The target is a T9SS type A sorting domain-containing protein from Flavobacterium.

Target sequence: MLLQVDSYHLGNIPFEPNKIVSFYPNPVNDRITIQLSAIIQLQKAEIYNTLGQFVATETNADFTVNQLSNGVHPIKIKTSKGVIQKNFIKK

Starting binder: SNPDEEEALNAFLQKIVDNPEFEKEFLEFVKEKLGLKTDKEAEKKLDDMDPEEFLAIAKEFEEARSQ

The predicted pose of the binder on its target:
Amino acid sequence: MLLQVDSYHLGNIPFEPNKIVSFYPNPVNDRITIQLSAIIQLQKAEIYNTLGQFVATETNADFTVNQLSNGVHPIKIKTSKGVIQKNFIKK
Amino acid sequence: SNPDEEEALNAFLQKIVDNPEFEKEFLEFVKEKLGLKTDKEAEKKLDDMDPEEFLAIAKEFEEARSQ
Repeated sequence: MLLQVDSYHLGNIPFEPNKIVSFYPNPVNDRITIQLSAIIQLQKAEIYNTLGQFVATETNADFTVNQLSNGVHPIKIKTSKGVIQKNFIKK
Repeated sequence: SNPDEEEALNAFLQKIVDNPEFEKEFLEFVKEKLGLKTDKEAEKKLDDMDPEEFLAIAKEFEEARSQ
């Protein structure tokens, strides 16, 4: 009834002020969005499965992941300034 | 481009991603160095920089922090 608070539900929070890269939603079932700081531009994202094997390249910030196994997925984000390595959680 | 410069760029960018205070300090440094008043102005300047310019200001920032 009262409160179920997380970073993705606190009002209209697509934006985490202390992060250059974030994922929404995370964990994710179906579609994920890469949110980047204004200082960099997305060129592509390379997605890996839970075993660390390359799965796909995405050139849009918004894409489907419903075909991925549950767990932690590495992602390499190529940007206008360099490469960022992060993880997202598939549920 | 130069592999050492690519590695330096990637390492710096990863520090910003992994450390929110590092990013905040970097933006304050950029505003002071370039005479800018807002985070939005600094972000636009950084976005407009090519990788070599970005790396140069990143190195200045890291050097300033270590002093």

All structures and binding effects here are computational predictions, with no experimental measurements behind them.

The first design mutates the binder's asparagine 10 to leucine in helix 1 and glutamate 23 to leucine in helix 2. It comes out behind the starting binder in the prediction. Both mutations make a polar side chain greasy, but neither binder can be placed reliably on the target, so contacts cannot explain the difference.

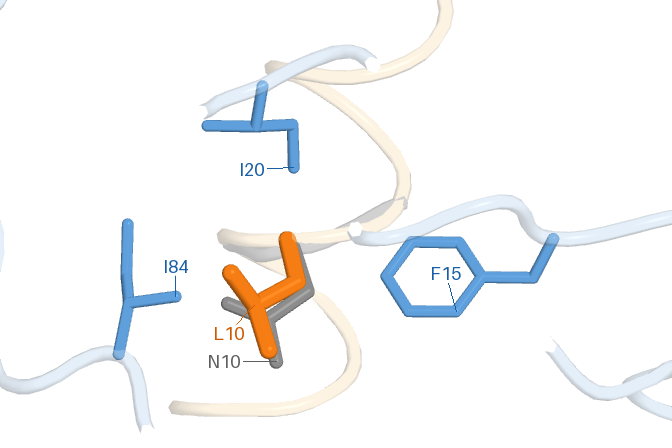
Asparagine 10 to leucine near target Phe15, Ile20 and Ile84, with the old binder overlaid on the new pose, the old side chain gray, the new one orange and target residues blue. Only one of the repeated predictions is pictured each time, with dashes for its possible hydrogen bonds; a bond that most other predictions lack is treated as absent in the text.

Leucine 13 to phenylalanine in helix 1, with glutamate 43 to aspartate in helix 3, is expected to reduce affinity. One side chain gains an aromatic ring and the other holds its charge on a shorter arm. The binding mode stays uncertain.

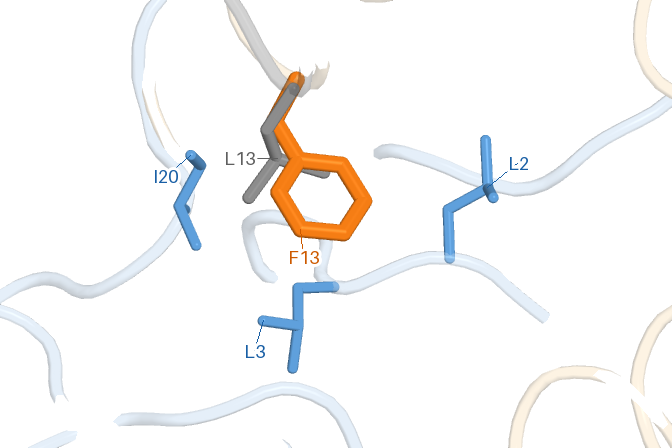
Leucine 13 to phenylalanine, overlaid near target Leu2, Leu3 and Ile20.

The next design takes a mutation in each helix: isoleucine 16 to valine, glutamate 23 to aspartate, leucine 46 to valine and phenylalanine 54 to arginine. The set is predicted to be damaging. Trimming two hydrophobic residues and putting a charge in place of a third could loosen the binder's packing, though there are no dependable contacts to go on.

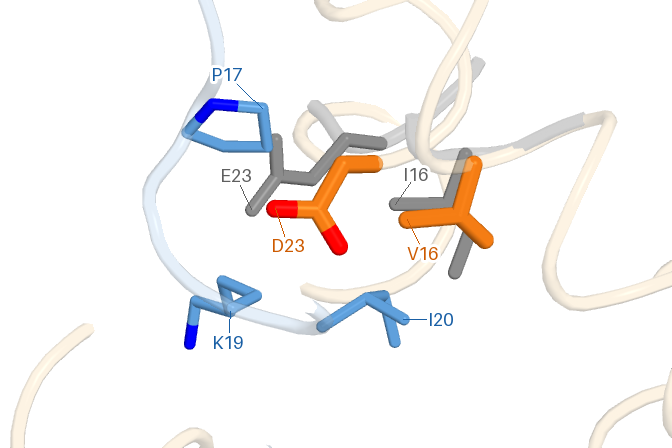
Glutamate 23 to aspartate and isoleucine 16 to valine, overlaid near target Pro17, Lys19 and Ile20.

Glutamine 14 to tryptophan and valine 17 to methionine in helix 1 are combined with proline 20 to serine in helix 2 and aspartate 47 to glutamine in helix 3. This design falls behind in the prediction. Even with more hydrophobic bulk on helix 1, no clear interface emerges.

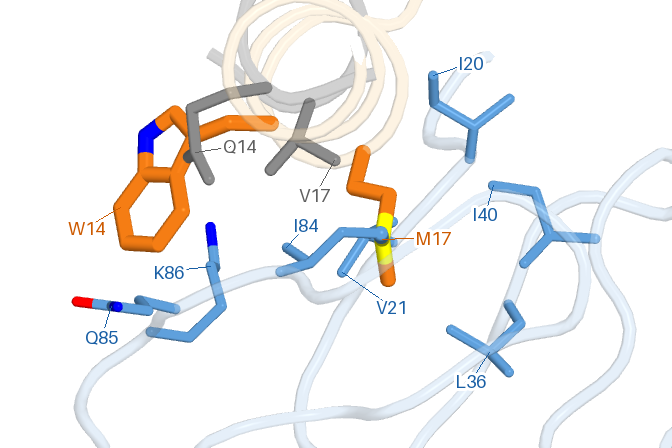
Valine 17 to methionine and glutamine 14 to tryptophan, with target Leu36, Ile40, Ile84 and Lys86.

Within helix 1, leucine 13 to methionine plus valine 17 to tyrosine is expected to lower affinity. The pair offers a more flexible chain and a large ring, but the model cannot settle where they would sit.

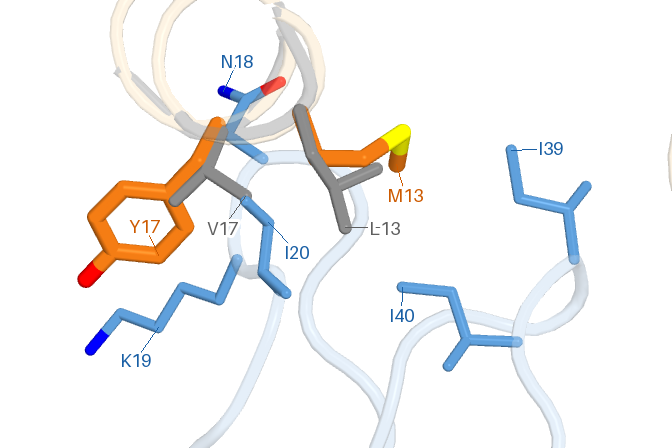
Valine 17 to tyrosine and leucine 13 to methionine, overlaid near target Ile20, Ile39 and Ile40.

Pairing valine 17 to tyrosine with its neighbor, isoleucine 16 to leucine, is predicted to be damaging. The pose is again unresolved. Both designs with Tyr17 trail the start, which hints that the ring is unhelpful, although it is never tested alone.

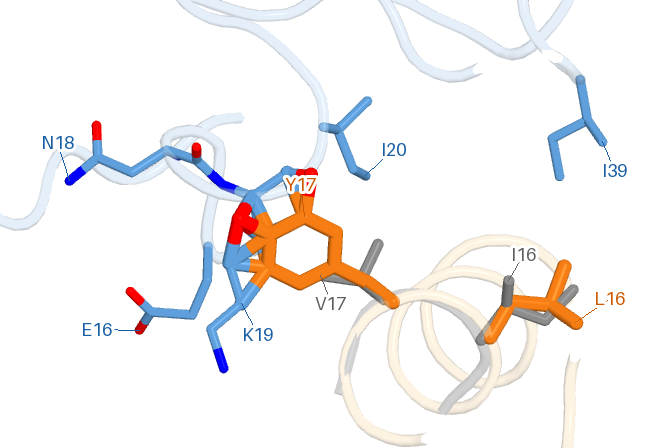
Valine 17 to tyrosine and isoleucine 16 to leucine, overlaid near target Asn18, Ile20 and Ile39.

Another design spans all four helices with asparagine 10 to proline, glutamate 23 to aspartate, leucine 46 to lysine and phenylalanine 54 to tyrosine. It comes out behind in the prediction, with its placement still in doubt. Proline lacks the backbone hydrogen that a helix relies on, so it may disturb helix 1.

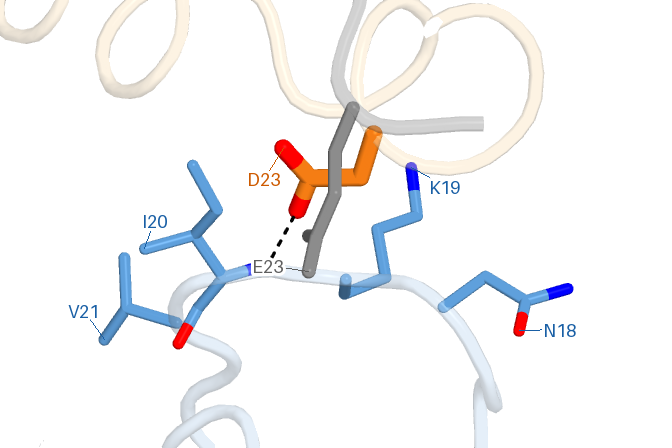
Glutamate 23 to aspartate, overlaid near target Asn18, Lys19, Ile20 and Val21.

Asparagine 10 to phenylalanine in helix 1, glutamate 43 to glycine and aspartate 47 to phenylalanine in helix 3, and phenylalanine 54 to glutamate in helix 4 are together expected to reduce affinity. Glycine tends to weaken helices, but without a trustworthy complex the cause remains open.

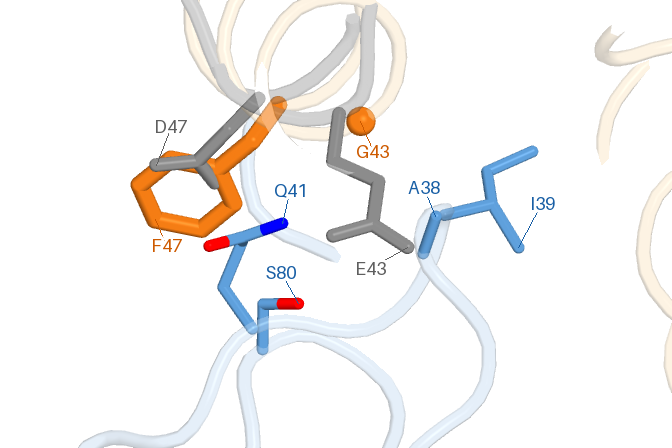
Aspartate 47 to phenylalanine and glutamate 43 to glycine, overlaid near target Ala38, Ile39, Gln41 and Ser80.

Glutamine 14 to glutamate in helix 1, with lysine 24 to glutamine and valine 30 to alanine in helix 2, is expected to enhance affinity. The binder now takes a well-defined position. Its Glu14 lies against target Ile84, hydrogen-bonds to the backbone of Gln85 and forms a salt bridge with Lys86, something neutral glutamine cannot do. Binder Gln24 and Ala30 make no lasting contact. The new charge is a plausible explanation, but the mutations are not tested separately. All three carry forward into the best design so far.

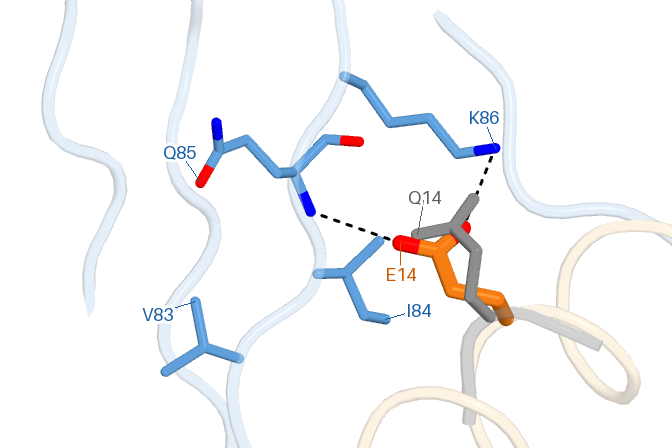
Glutamine 14 to glutamate, with target Val83, Ile84, Gln85 and Lys86.

On this background, isoleucine 16 to asparagine in helix 1, phenylalanine 26 to tyrosine in helix 2 and glutamate 43 to glutamine in helix 3 are predicted to be very damaging. All three original residues rest against target Ile39, and Glu43 also meets Ala38. After the mutations, the binder has no reliable placement. Bringing an amide and a hydroxyl up to an oily side chain may spoil the packing there.

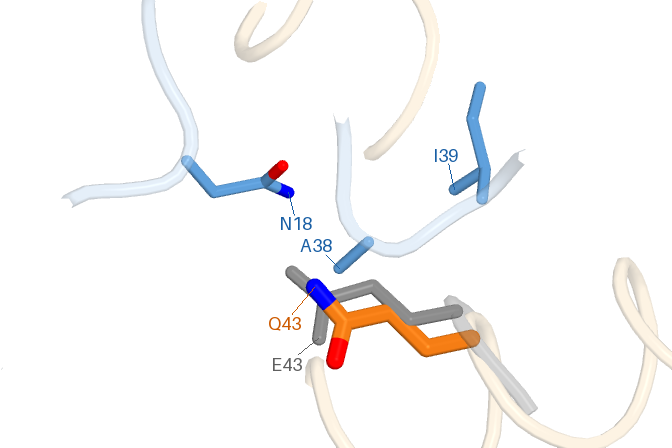
Glutamate 43 to glutamine, overlaid on the earlier pose with target Asn18, Ala38 and Ile39.

In helix 1, leucine 9 to threonine with aspartate 18 to tyrosine comes out far behind in the prediction. Binder Leu9 had leaned on target Lys81, while Asp18 supplied a second salt bridge to Lys86. Threonine offers less hydrophobic surface and tyrosine has no charge, so either could explain why the pose becomes uncertain.

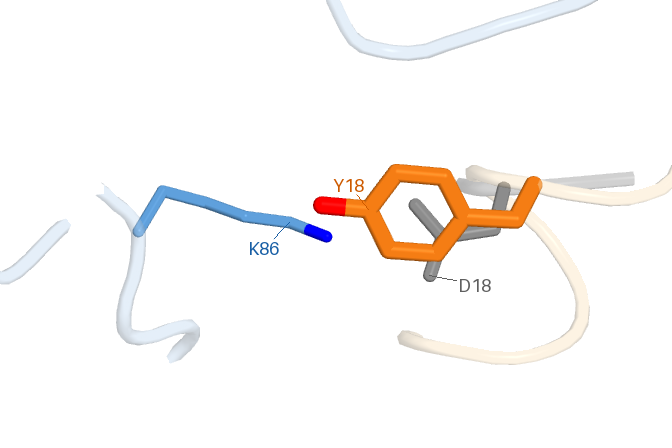
Aspartate 18 to tyrosine, overlaid on the earlier pose with target Lys86.

The same helix next receives leucine 9 to histidine, asparagine 10 to glycine, leucine 13 to lysine and aspartate 18 to arginine. Affinity is expected to drop sharply, and the defined interface disappears. Binder Asn10 had hydrogen-bonded to the backbone of target Val83, which takes a side chain that glycine lacks. Leu13 had nestled among target Ile40, Lys81, Gly82 and Ile84, probably a poor home for a charge. Arg18 may also repel target Lys86.

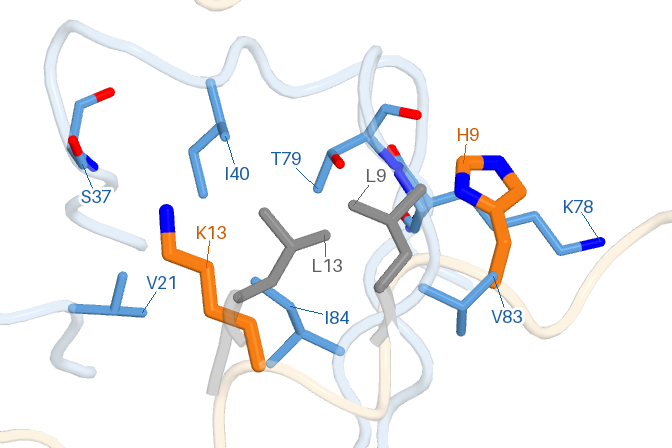
Leucine 13 to lysine and leucine 9 to histidine, overlaid on the earlier pose with target Ile40, Gly82, Val83 and Ile84.

A design with asparagine 19 to aspartate in a loop, phenylalanine 26 to tryptophan in helix 2, leucine 46 to isoleucine in helix 3 and proline 51 to tyrosine in helix 4 is predicted to be highly damaging. The model no longer places it with confidence. Binder Phe26 and Leu46 had both pressed on target Ile39, and Leu46's backbone had hydrogen-bonded to Lys81. Pro51 only grazed target Ser80 and Lys81, and Asn19 had no steady partner. The packing around Ile39 may depend on shape as well as hydrophobicity.

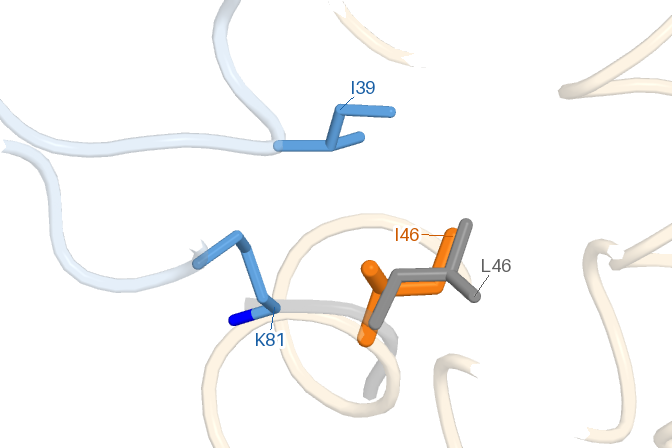
Leucine 46 to isoleucine, overlaid on the earlier pose with target Ile39 and Lys81.

Leucine 13 to valine in helix 1 and isoleucine 57 to valine in helix 4 are expected to enhance affinity greatly. Binder Val13 keeps leucine's contacts with target Ile40, Lys81 and Ile84 but no longer reaches Gly82, and Glu14 gives up its hydrogen bond to target Gln85. Position 57 stays off the interface. These contacts alone do not explain the gain. A smaller residue 13 might let the helix sit more comfortably, or Val57 might act through the fold. Both join the best design so far.

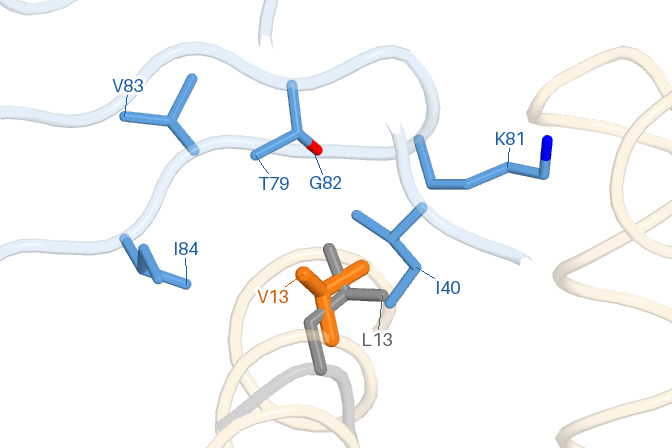
Leucine 13 to valine, with target Ile40, Lys81, Gly82 and Ile84.

Next come asparagine 10 to tyrosine and glutamate 14 to threonine in helix 1, glutamate 23 to tyrosine in helix 2 and phenylalanine 54 to tyrosine in helix 4. The design lands far behind in the prediction and has no settled pose. The old side chains provided a hydrogen bond to target Val83, a salt bridge to Lys86, a hydrogen bond to Ser37, and packing against Ile39 and Lys81, respectively. Threonine cannot replace the charge, and the tyrosines may fit poorly.

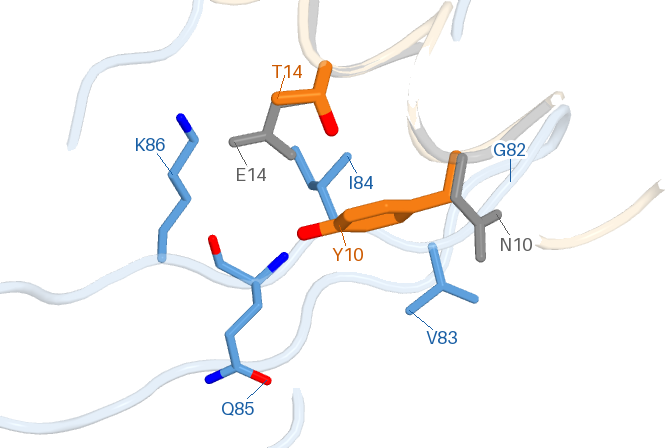
Asparagine 10 to tyrosine and glutamate 14 to threonine, overlaid on the earlier pose with target Gly82, Val83, Ile84 and Lys86.

Asparagine 10 to threonine and aspartate 18 to tyrosine in helix 1, with phenylalanine 26 to isoleucine in helix 2, are expected to reduce affinity substantially. The originals engaged target Gly82 and Val83, Lys86, and Ile39, respectively, while the new binder's position is unclear. Every design that removes Asp18 fares badly, which suggests that its charge matters, though other mutations always accompany it.

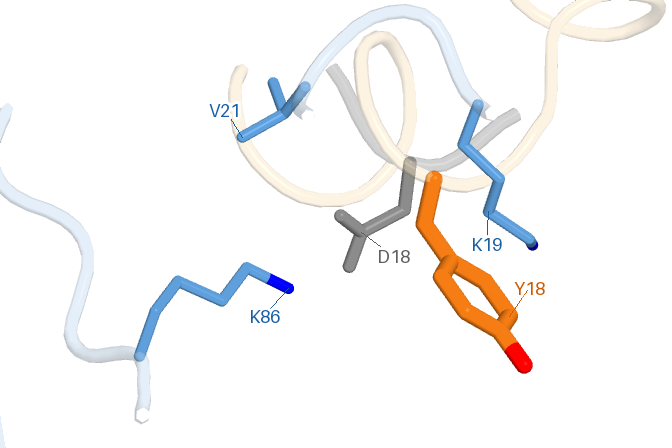
Aspartate 18 to tyrosine, overlaid on the earlier pose with target Lys19, Val21 and Lys86.

Leucine 34 to tyrosine in helix 2, aspartate 50 to serine in a loop, and alanine 58 to glycine and glutamate 63 to alanine in helix 4 are predicted to be advantageous. None of these positions holds a contact with the target before or after. Binder Pro51, next to the new serine, now sits against target Lys81, so the benefit may come from an indirect shift. All four mutations are kept.

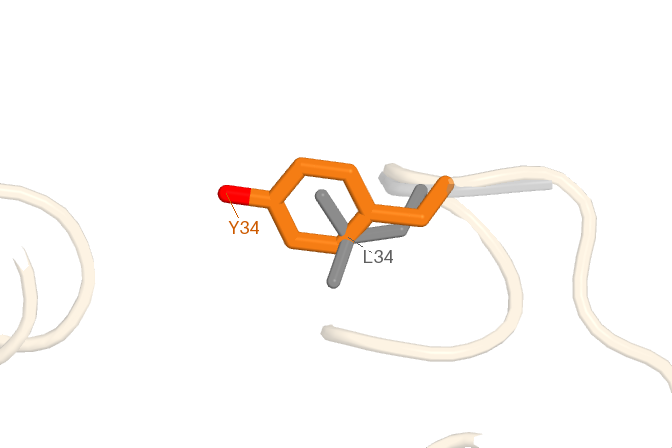
Leucine 34 to tyrosine, with the old binder overlaid on the new pose and no target residue close enough to show.

This is the best design overall, far ahead of the start in the prediction and with a confidently modelled interface. It carries Val13, Glu14, Gln24, Ala30, Tyr34, Ser50, Val57, Gly58 and Ala63.

Final binder: SNPDEEEALNAFVEKIVDNPEFEQEFLEFAKEKYGLKTDKEAEKKLDDMSPEEFLAVGKEFEAARSQ

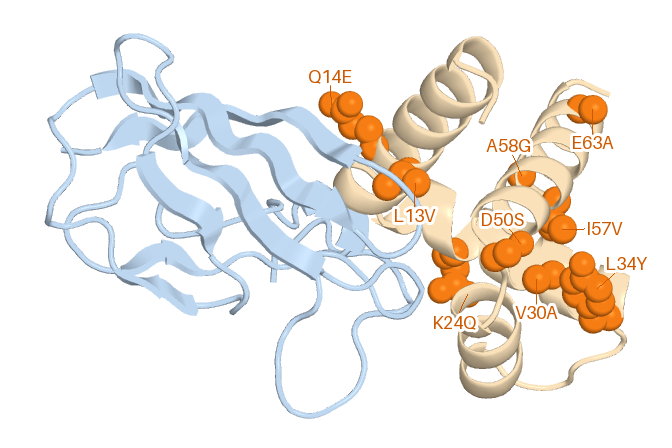
The final complex, with the target pale blue, the binder pale orange and side chains that differ from the start as orange spheres.

For this target, the predictions favor compact hydrophobic residues along helix 1. Binder Val13, Ile16 and Val17 together cover target Leu36, Ile39, Ile40 and Ile84. Binder Phe26, Leu46 and Phe54 help enclose Ile39, with Glu43 alongside, while Pro20 meets target Asn18 and Ile20. Target Lys81 is flanked by binder Leu9, Val13, Pro51 and Phe54, and hydrogen-bonds to the backbone at positions 46, 47 and 49.

Around that patch, the predictions favor acidic residues at binder positions 14 and 18, both paired with target Lys86. They also favor keeping the hydrogen bonds from binder Asn10 to the backbone of target Val83, Asp18 to Ser22, Glu23 to Ser37 and Asp47 to Gln41. They discourage removing either acid facing Lys86, replacing Asn10, putting polar residues or larger rings into the hydrophobic patch, and reshaping the side chains around Ile39. Since every design changes several residues at once, these preferences are inferred from combinations.